Reshaping a nanobody against a prolyl isomerase

A tryptophan sits among other aromatic side chains in a hydrophobic pocket of our target, a peptidyl-prolyl cis-trans isomerase from Actinomycetes. Facing it is a 122-residue nanobody. Every structure and binding outcome here is a computational prediction, and none comes from an assay.

Target sequence: MENITVTGDFGRKPSLTFENTPSEELLVEVLNEGDGQVVEAGDTIHCHYLGQIFNGGVFDNSYDRGQALSFQIGVGMVIRGWDDGLVGQRVGSRVLLSIPPEYGYGARGVPQAGIGGTDTLVFVTDILGVA

Starting nanobody: QVQLVESGGALVQPGGSLRLSCAASGFTVSSYNMRWYRQAPGKEREWVATINGYNGFTAYEDSVKGRFTISRDDARNTVYLQMNSLKPEDTAVYYCAKADSAVFAGDGYLSWGQGTQVTVSS

Backbone model:
């Protein structure tokens, strides 16, 4: 993604820098492709992630907690941008997601997390395993 | 092993103040989005206040802005809700909650405490 630069290695907390304005489309880029099994809808997967508002602040990350997130992918348990962007990726991949509001929390946002209804969400997601 | 224990609820006169505490175990409050909710009799549980562990961001439901203050003490792993200028409509069971992750759709991924009763009555 031209307007998003990610630094840091798979498994470690990344840093993000931004230029210009975000895309209005869901964008998915594999920053580092793993060689593990392909994630299928309905799988329980384990991920480290960092979420940041485009040109804004980090609103969540698992790296500082030291504990990966476990959840069922592809079933609406997570926001649509995650379901659409992570199904089909390989375990061991670092995936960059640019998620416009339609694929995130919509026009309501999540005021409880400081996320506005017009914010684009940027995630770096490390797929660590399938349960 | 995630546990949230609320305390400090009491009967108080209108215009009074209370401080609620939420003692957490099994995780570090400074690493999560922590929230207070309340549920009045016959009503749905509603969001009251948030403190974001990553950047200190706080947010409040409109009816409590300027009266309630959320805070935390990281050394004690405890979240507080300071409630001032209490009104009868603030009467509710107050719940502390931990948001497991911002990536989850909906509220089904909150961890809850048992609640503490606040009654504002003349």

Numbering runs sequentially along each chain, with no antibody scheme. That tryptophan is target W82, and the nanobody reaches it with its CDR3 loop. CDR1 meets target R65, while CDR2 lies against target F59 to N61 and Q112 to G114. Each round makes one or more replacements in the best nanobody so far, the incumbent.

Problem: Is Y54R predicted to strengthen or weaken binding?

Solution: It is predicted to weaken it. In CDR2, Y54 rests against target F59, D60 and N61 and hydrogen bonds to D60, R65 and the N61 backbone. Arginine could pair with D60 but might be repelled by R65. That is only an inference, since the variant cannot be placed reliably.

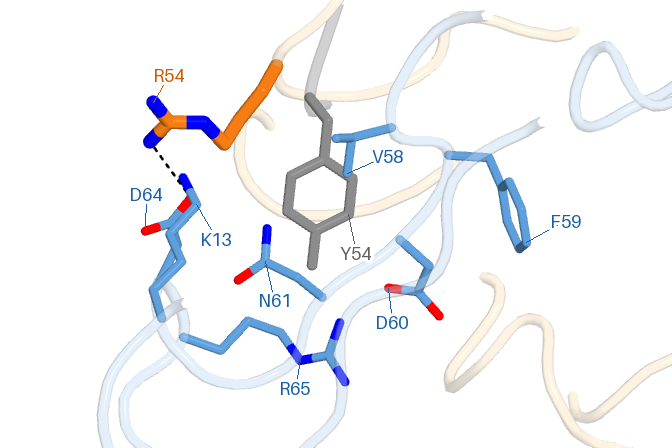
Y54R near target F59, D60, N61 and R65, with the old side chain gray, the new one orange and target residues blue. In every panel, a dashed line is a polar contact in that particular model; the text follows the consensus of the predictions, so the two can differ.

Problem: Briefly, F57V with F104W, and binding?

Solution: The pair is predicted to impair it. F57 in CDR2 covers target A113 and G114, and F104 in CDR3 fits against the hydrophobic L69, F71, M77 and V78. Valine offers less surface and tryptophan needs more room, but the new pose is uncertain and either could be responsible.

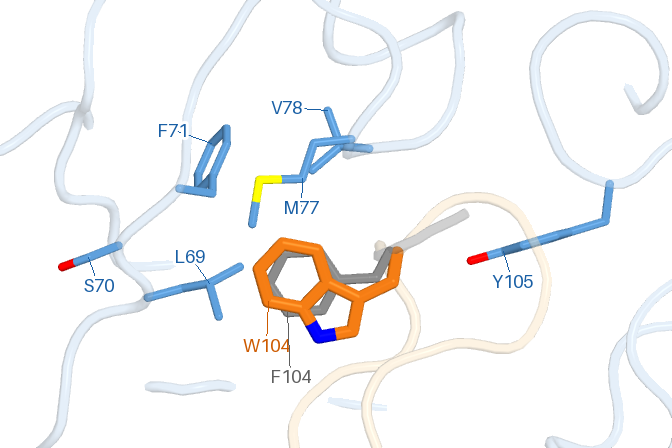
F104W beside target L69, F71, M77 and V78.

Problem: Is binding preserved, improved or reduced following F57L and Y109F?

Solution: Predicted binding is reduced. Leucine removes the flat ring facing target A113 and G114, while phenylalanine takes the hydroxyl off a CDR3 residue that touches target M77. Both replacements look conservative, yet together they leave no dependable model of the complex.

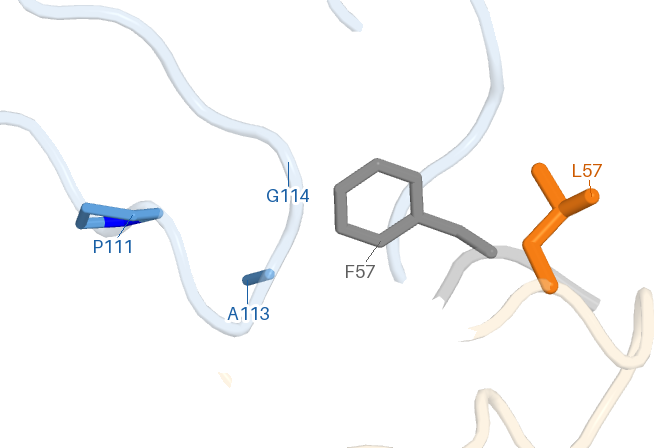
F57L beside target P111, A113 and G114.

Problem: Following N52L and V103L, how does the binder compare with the incumbent?

Solution: It is expected to bind worse. N52 in CDR2 only grazes target F59 and A113, whereas V103 in CDR3 nestles against target Y49, W82 and F123, its backbone bonded to that of I79. Leucine may fit this pocket poorly, but no clear pose emerges and the two effects cannot be separated.

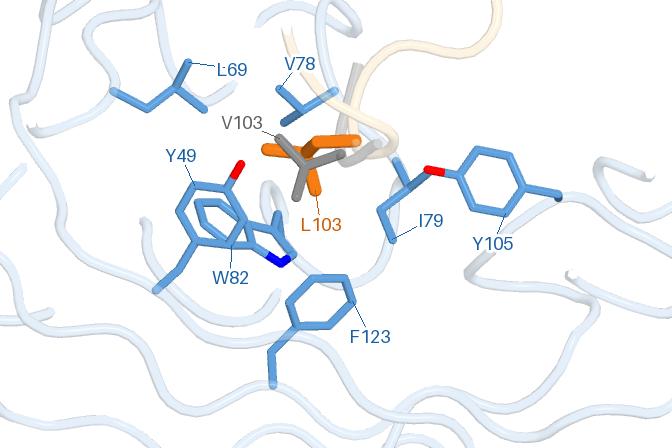
V103L among target Y49, I79, W82 and F123.

Problem: Should we expect A105G to strengthen or weaken binding?

Solution: The prediction is weaker binding. Binder A105, in CDR3, makes a backbone hydrogen bond with the main chain of target M77. Glycine could make that bond too, so its extra flexibility may be the trouble, though the variant's placement is too doubtful to tell.

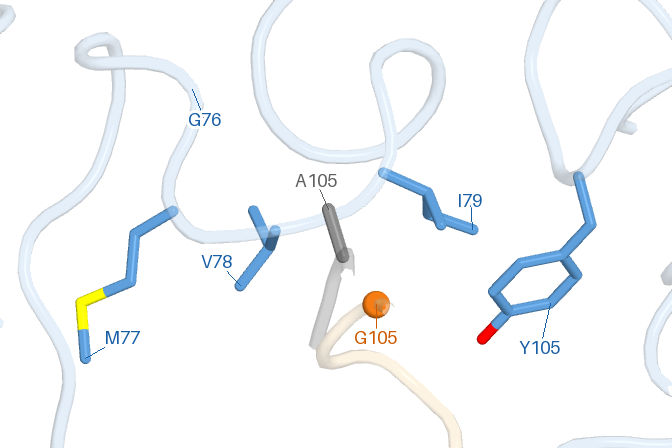
A105G alongside target G76, M77, V78 and I79.

Problem: In short, what does N52S do to binding?

Solution: It impairs predicted binding. Serine is polar like asparagine but shorter, and the variant finds no convincing pose. The light contact of N52 with target F59 and A113 does not explain the loss.

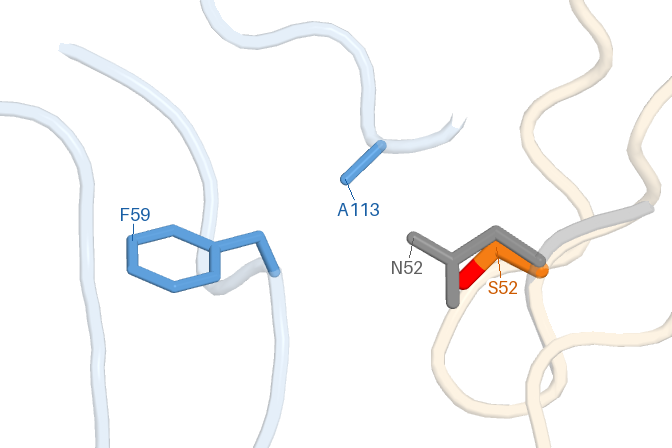
N52S near target F59 and A113.

Problem: Do S31G and F104L preserve, improve or reduce binding?

Solution: They reduce computed binding. Glycine removes the CDR1 side chain that leans on target R65, and leucine takes away the ring lying against target L69, F71, M77 and V78. Lost packing at either site is plausible, but there is no trustworthy structure to check.

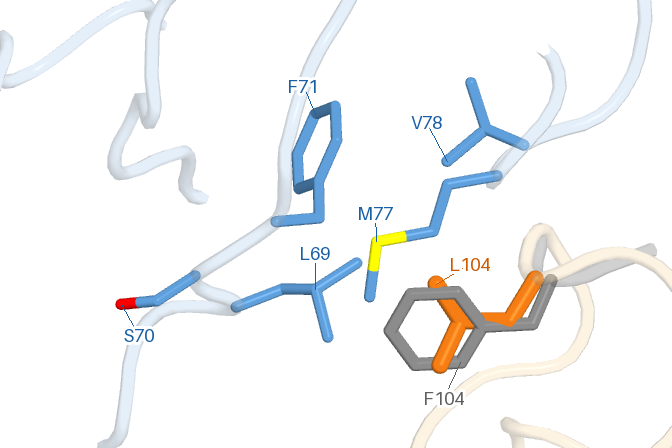
F104L facing target L69, F71, M77 and V78.

Problem: With N52Y, how does the binder measure up to the incumbent?

Solution: It is predicted to bind worse. A ring might seem able to build on the faint contact with target F59 and A113, but the binding geometry is unresolved. With both smaller and larger residues losing, asparagine may be helping to shape CDR2.

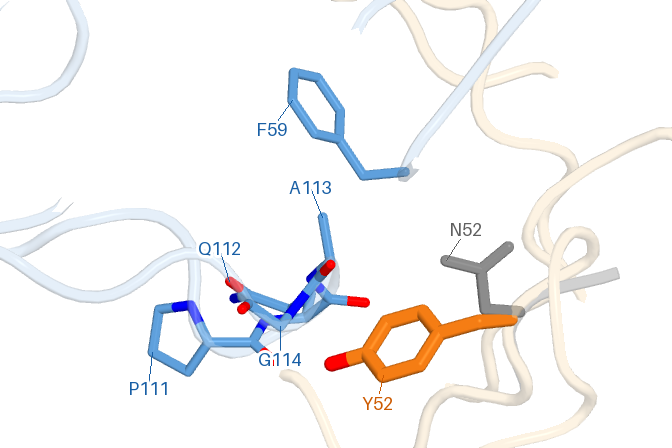
N52Y, laid onto the earlier design's pose, near target F59, Q112 and A113.

Problem: Are A102G and F104N predicted to strengthen or weaken binding?

Solution: They are predicted to weaken it. A102 in CDR3 touches target F59 and D60, and its backbone bonds to target D60 and Y105. Glycine removes its methyl group, while asparagine at 104 offers a polar amide to a greasy patch. Either could hurt, and the new contacts cannot be read with confidence.

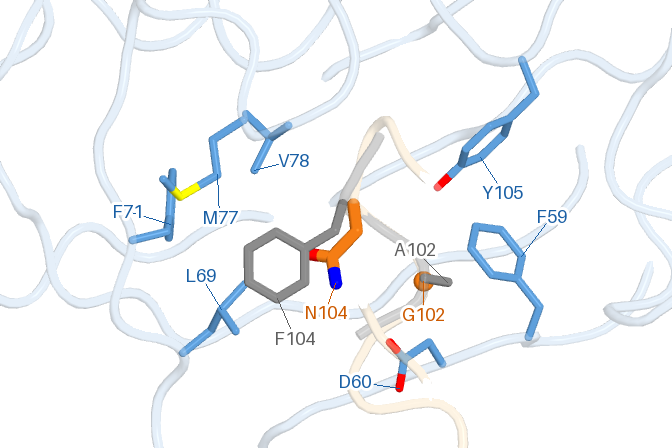
A102G and F104N with target F59, D60, L69, F71 and M77.

Problem: Briefly, V103Y plus F104Y, and binding?

Solution: Modelled binding suffers. Both positions face largely hydrophobic surfaces, where a buried hydroxyl needs a partner, and tyrosine is much bulkier than valine. These are possible costs only, as the variant has no settled pose. The starting design is still the incumbent.

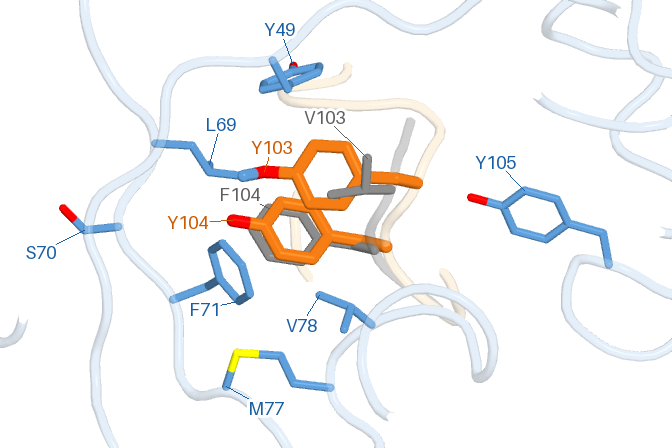
V103Y and F104Y with target Y49, L69, F71 and V78.

Problem: Is binding preserved, improved or reduced following Y54N?

Solution: Predicted binding is improved, and Y54N is carried forward. Asparagine stays against target F59 and D60 and hydrogen bonds to N61, giving up tyrosine's bonds to D60 and R65. Elsewhere, the backbone of binder F104 gains a bond to target Y105. A compact, neutral amide may suit this polar edge better than a ring or a long, charged arginine.

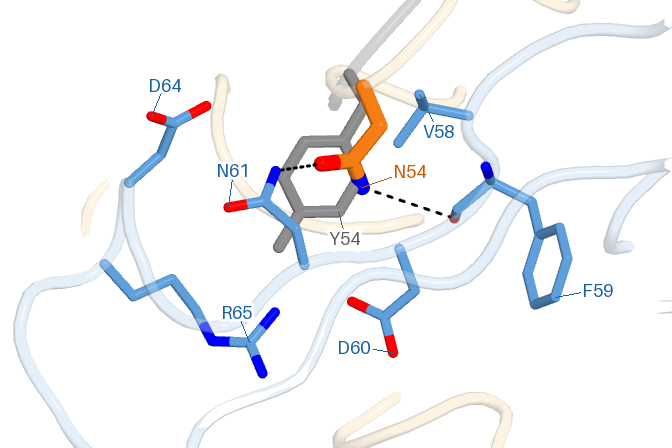
Y54N beside target F59, D60, N61 and R65.

Problem: When S31G and F104L are made in this new incumbent, how does the binder compare?

Solution: It is expected to bind far worse. The serine against target R65 and the ring on the hydrophobic patch are again removed, and again the complex cannot be modelled reliably. N54 does not rescue the pair, which is dropped.

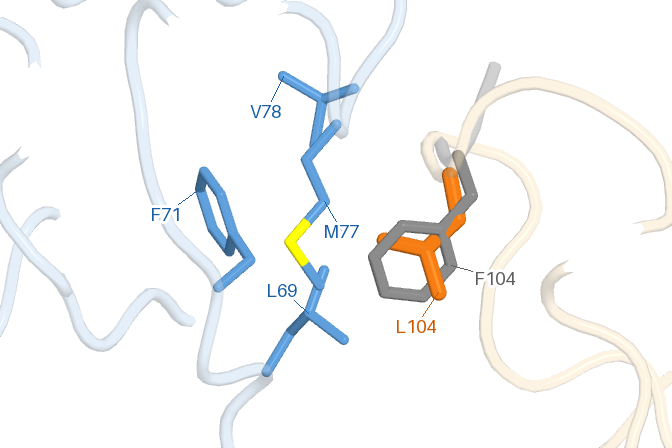
F104L against target L69, F71, M77 and V78.

Problem: Is V103F predicted to strengthen or weaken binding?

Solution: It is predicted to weaken it, so valine stays. Phenylalanine keeps valine's contacts, adds packing with target L69, F71, V78 and I79, and gains a backbone bond to target Y105. However, binder S101 loses its packing against target L69, and binder A102 against target D60. The ring may fill the pocket at the cost of unseating its neighbours.

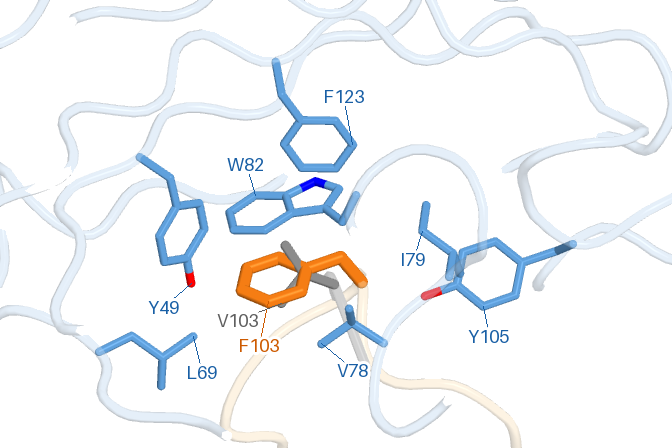
V103F among target Y49, L69, I79, W82 and F123.

Problem: In short, what do A102L and A105R do to binding?

Solution: They improve predicted binding, and both are kept. L102 retains alanine's contacts while offering more hydrophobic surface to target F59. R105 keeps the backbone bond to target M77 and the contact with V78, and adds a hydrogen bond to the V78 backbone. Binder F104 loses its bond to target Y105. Neither replacement can be credited alone.

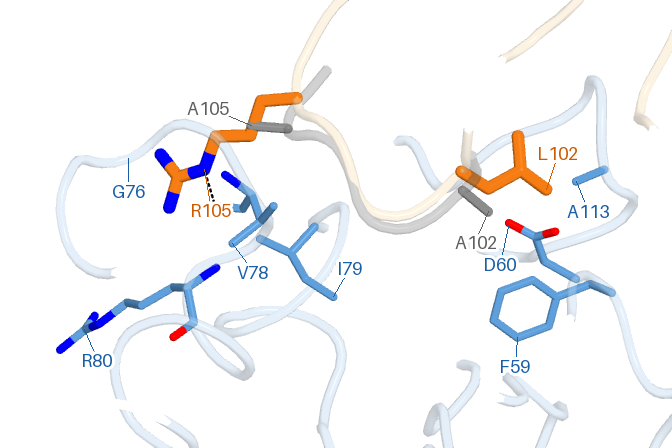
A102L and A105R with target F59, D60, G76 and V78.

Problem: Is binding preserved, improved or reduced by S31L with F57Y?

Solution: Computed binding is improved, and the pair joins the incumbent. L31 lies against target D64 as well as R65 and bonds to R65 through its backbone. Y57 keeps a ring over target A113 and G114 and adds a hydrogen bond to the P111 backbone. Binder R105 also reaches target G76. The gain could come from either site or both.

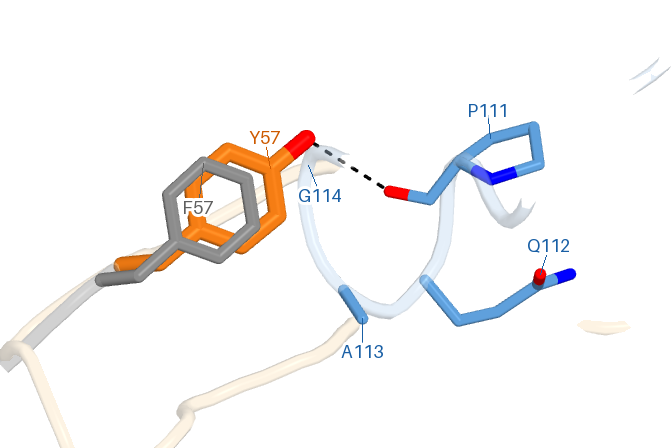
F57Y beside target P111, Q112, A113 and G114.

Problem: Following T50S, how does the binder compare with the incumbent?

Solution: It is predicted to bind better and takes over. Like threonine, serine at this CDR2 position touches target Q112 and bonds to its backbone. Meanwhile, binder N54 loses hydrogen bonds to target N61 and the F59 backbone, and Y57 loses its bond to target P111. These contacts do not explain the improvement.

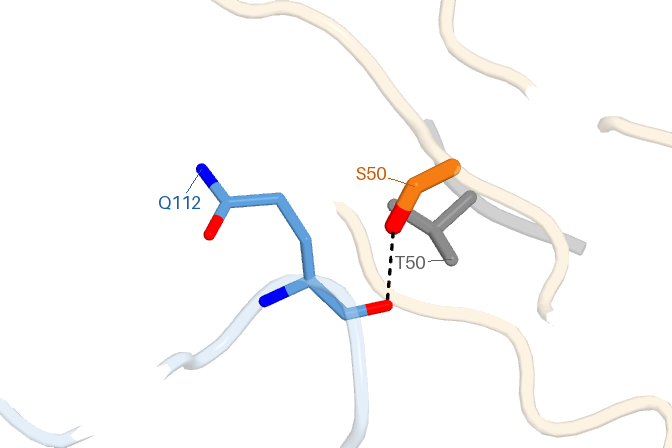
T50S next to target Q112.

Problem: Are N54H and Y57R predicted to strengthen or weaken binding?

Solution: They are predicted to weaken it, and the incumbent stands. H54 sits against target F59, D60 and N61 and bonds to the latter two, but R57 makes no lasting contact with the target. Binder W47, L102 and V103 gain contacts with target P111, A113 and Y49, respectively. Losing the ring over target A113 and G114 may outweigh all this, although histidine could share the blame.

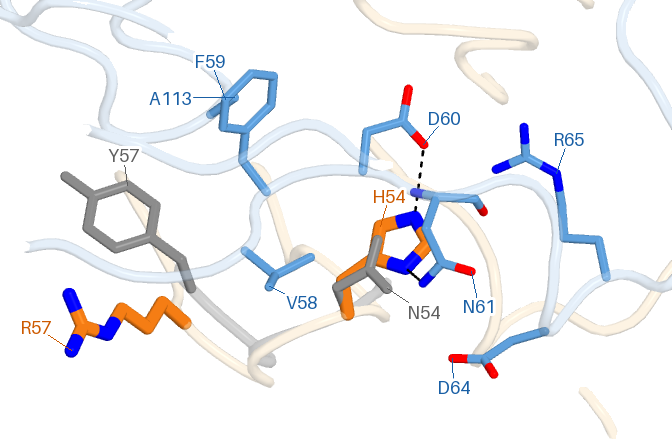
N54H and Y57R with target F59, D60, N61 and A113.

The best design overall carries S31L, T50S, Y54N, F57Y, A102L and A105R. It is predicted to bind far better than the start, with a confidently modelled interface.

Final nanobody: QVQLVESGGALVQPGGSLRLSCAASGFTVSLYNMRWYRQAPGKEREWVASINGNNGYTAYEDSVKGRFTISRDDARNTVYLQMNSLKPEDTAVYYCAKADSLVFRGDGYLSWGQGTQVTVSS

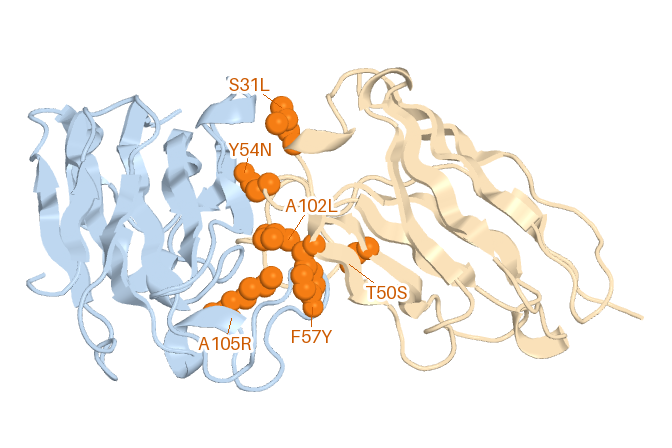
The whole final complex, with the target pale blue, the binder pale orange and side chains that differ from the start as orange spheres.

So what does this target want? At the centre, the predictions favor a CDR3 with compact, hydrophobic V103 against target W82 and F123, and F104 across target L69, F71, M77 and V78. Backbone hydrogen bonds from binder positions 102, 103 and 105 hold the loop to target D60, Y105, I79 and M77. Leucine at 102 and arginine at 105 are favored as a pair.

Around that core, the predictions favor a small neutral amide at binder position 54 beside target F59 to N61, and the combination of leucine at 31 against target D64 and R65 with tyrosine at 57 over target A113 and G114. Serine is preferred to threonine at 50, where it joins binder N33, R35 and W47 around target Q112.

The predictions argue against phenylalanine at binder position 103, glycine at 105, arginine at 54 and replacing N52. Every variant that changes F104 or removes the ring at 57 also fares worse, though always alongside another replacement. Extra contacts alone are a poor guide to predicted binding here.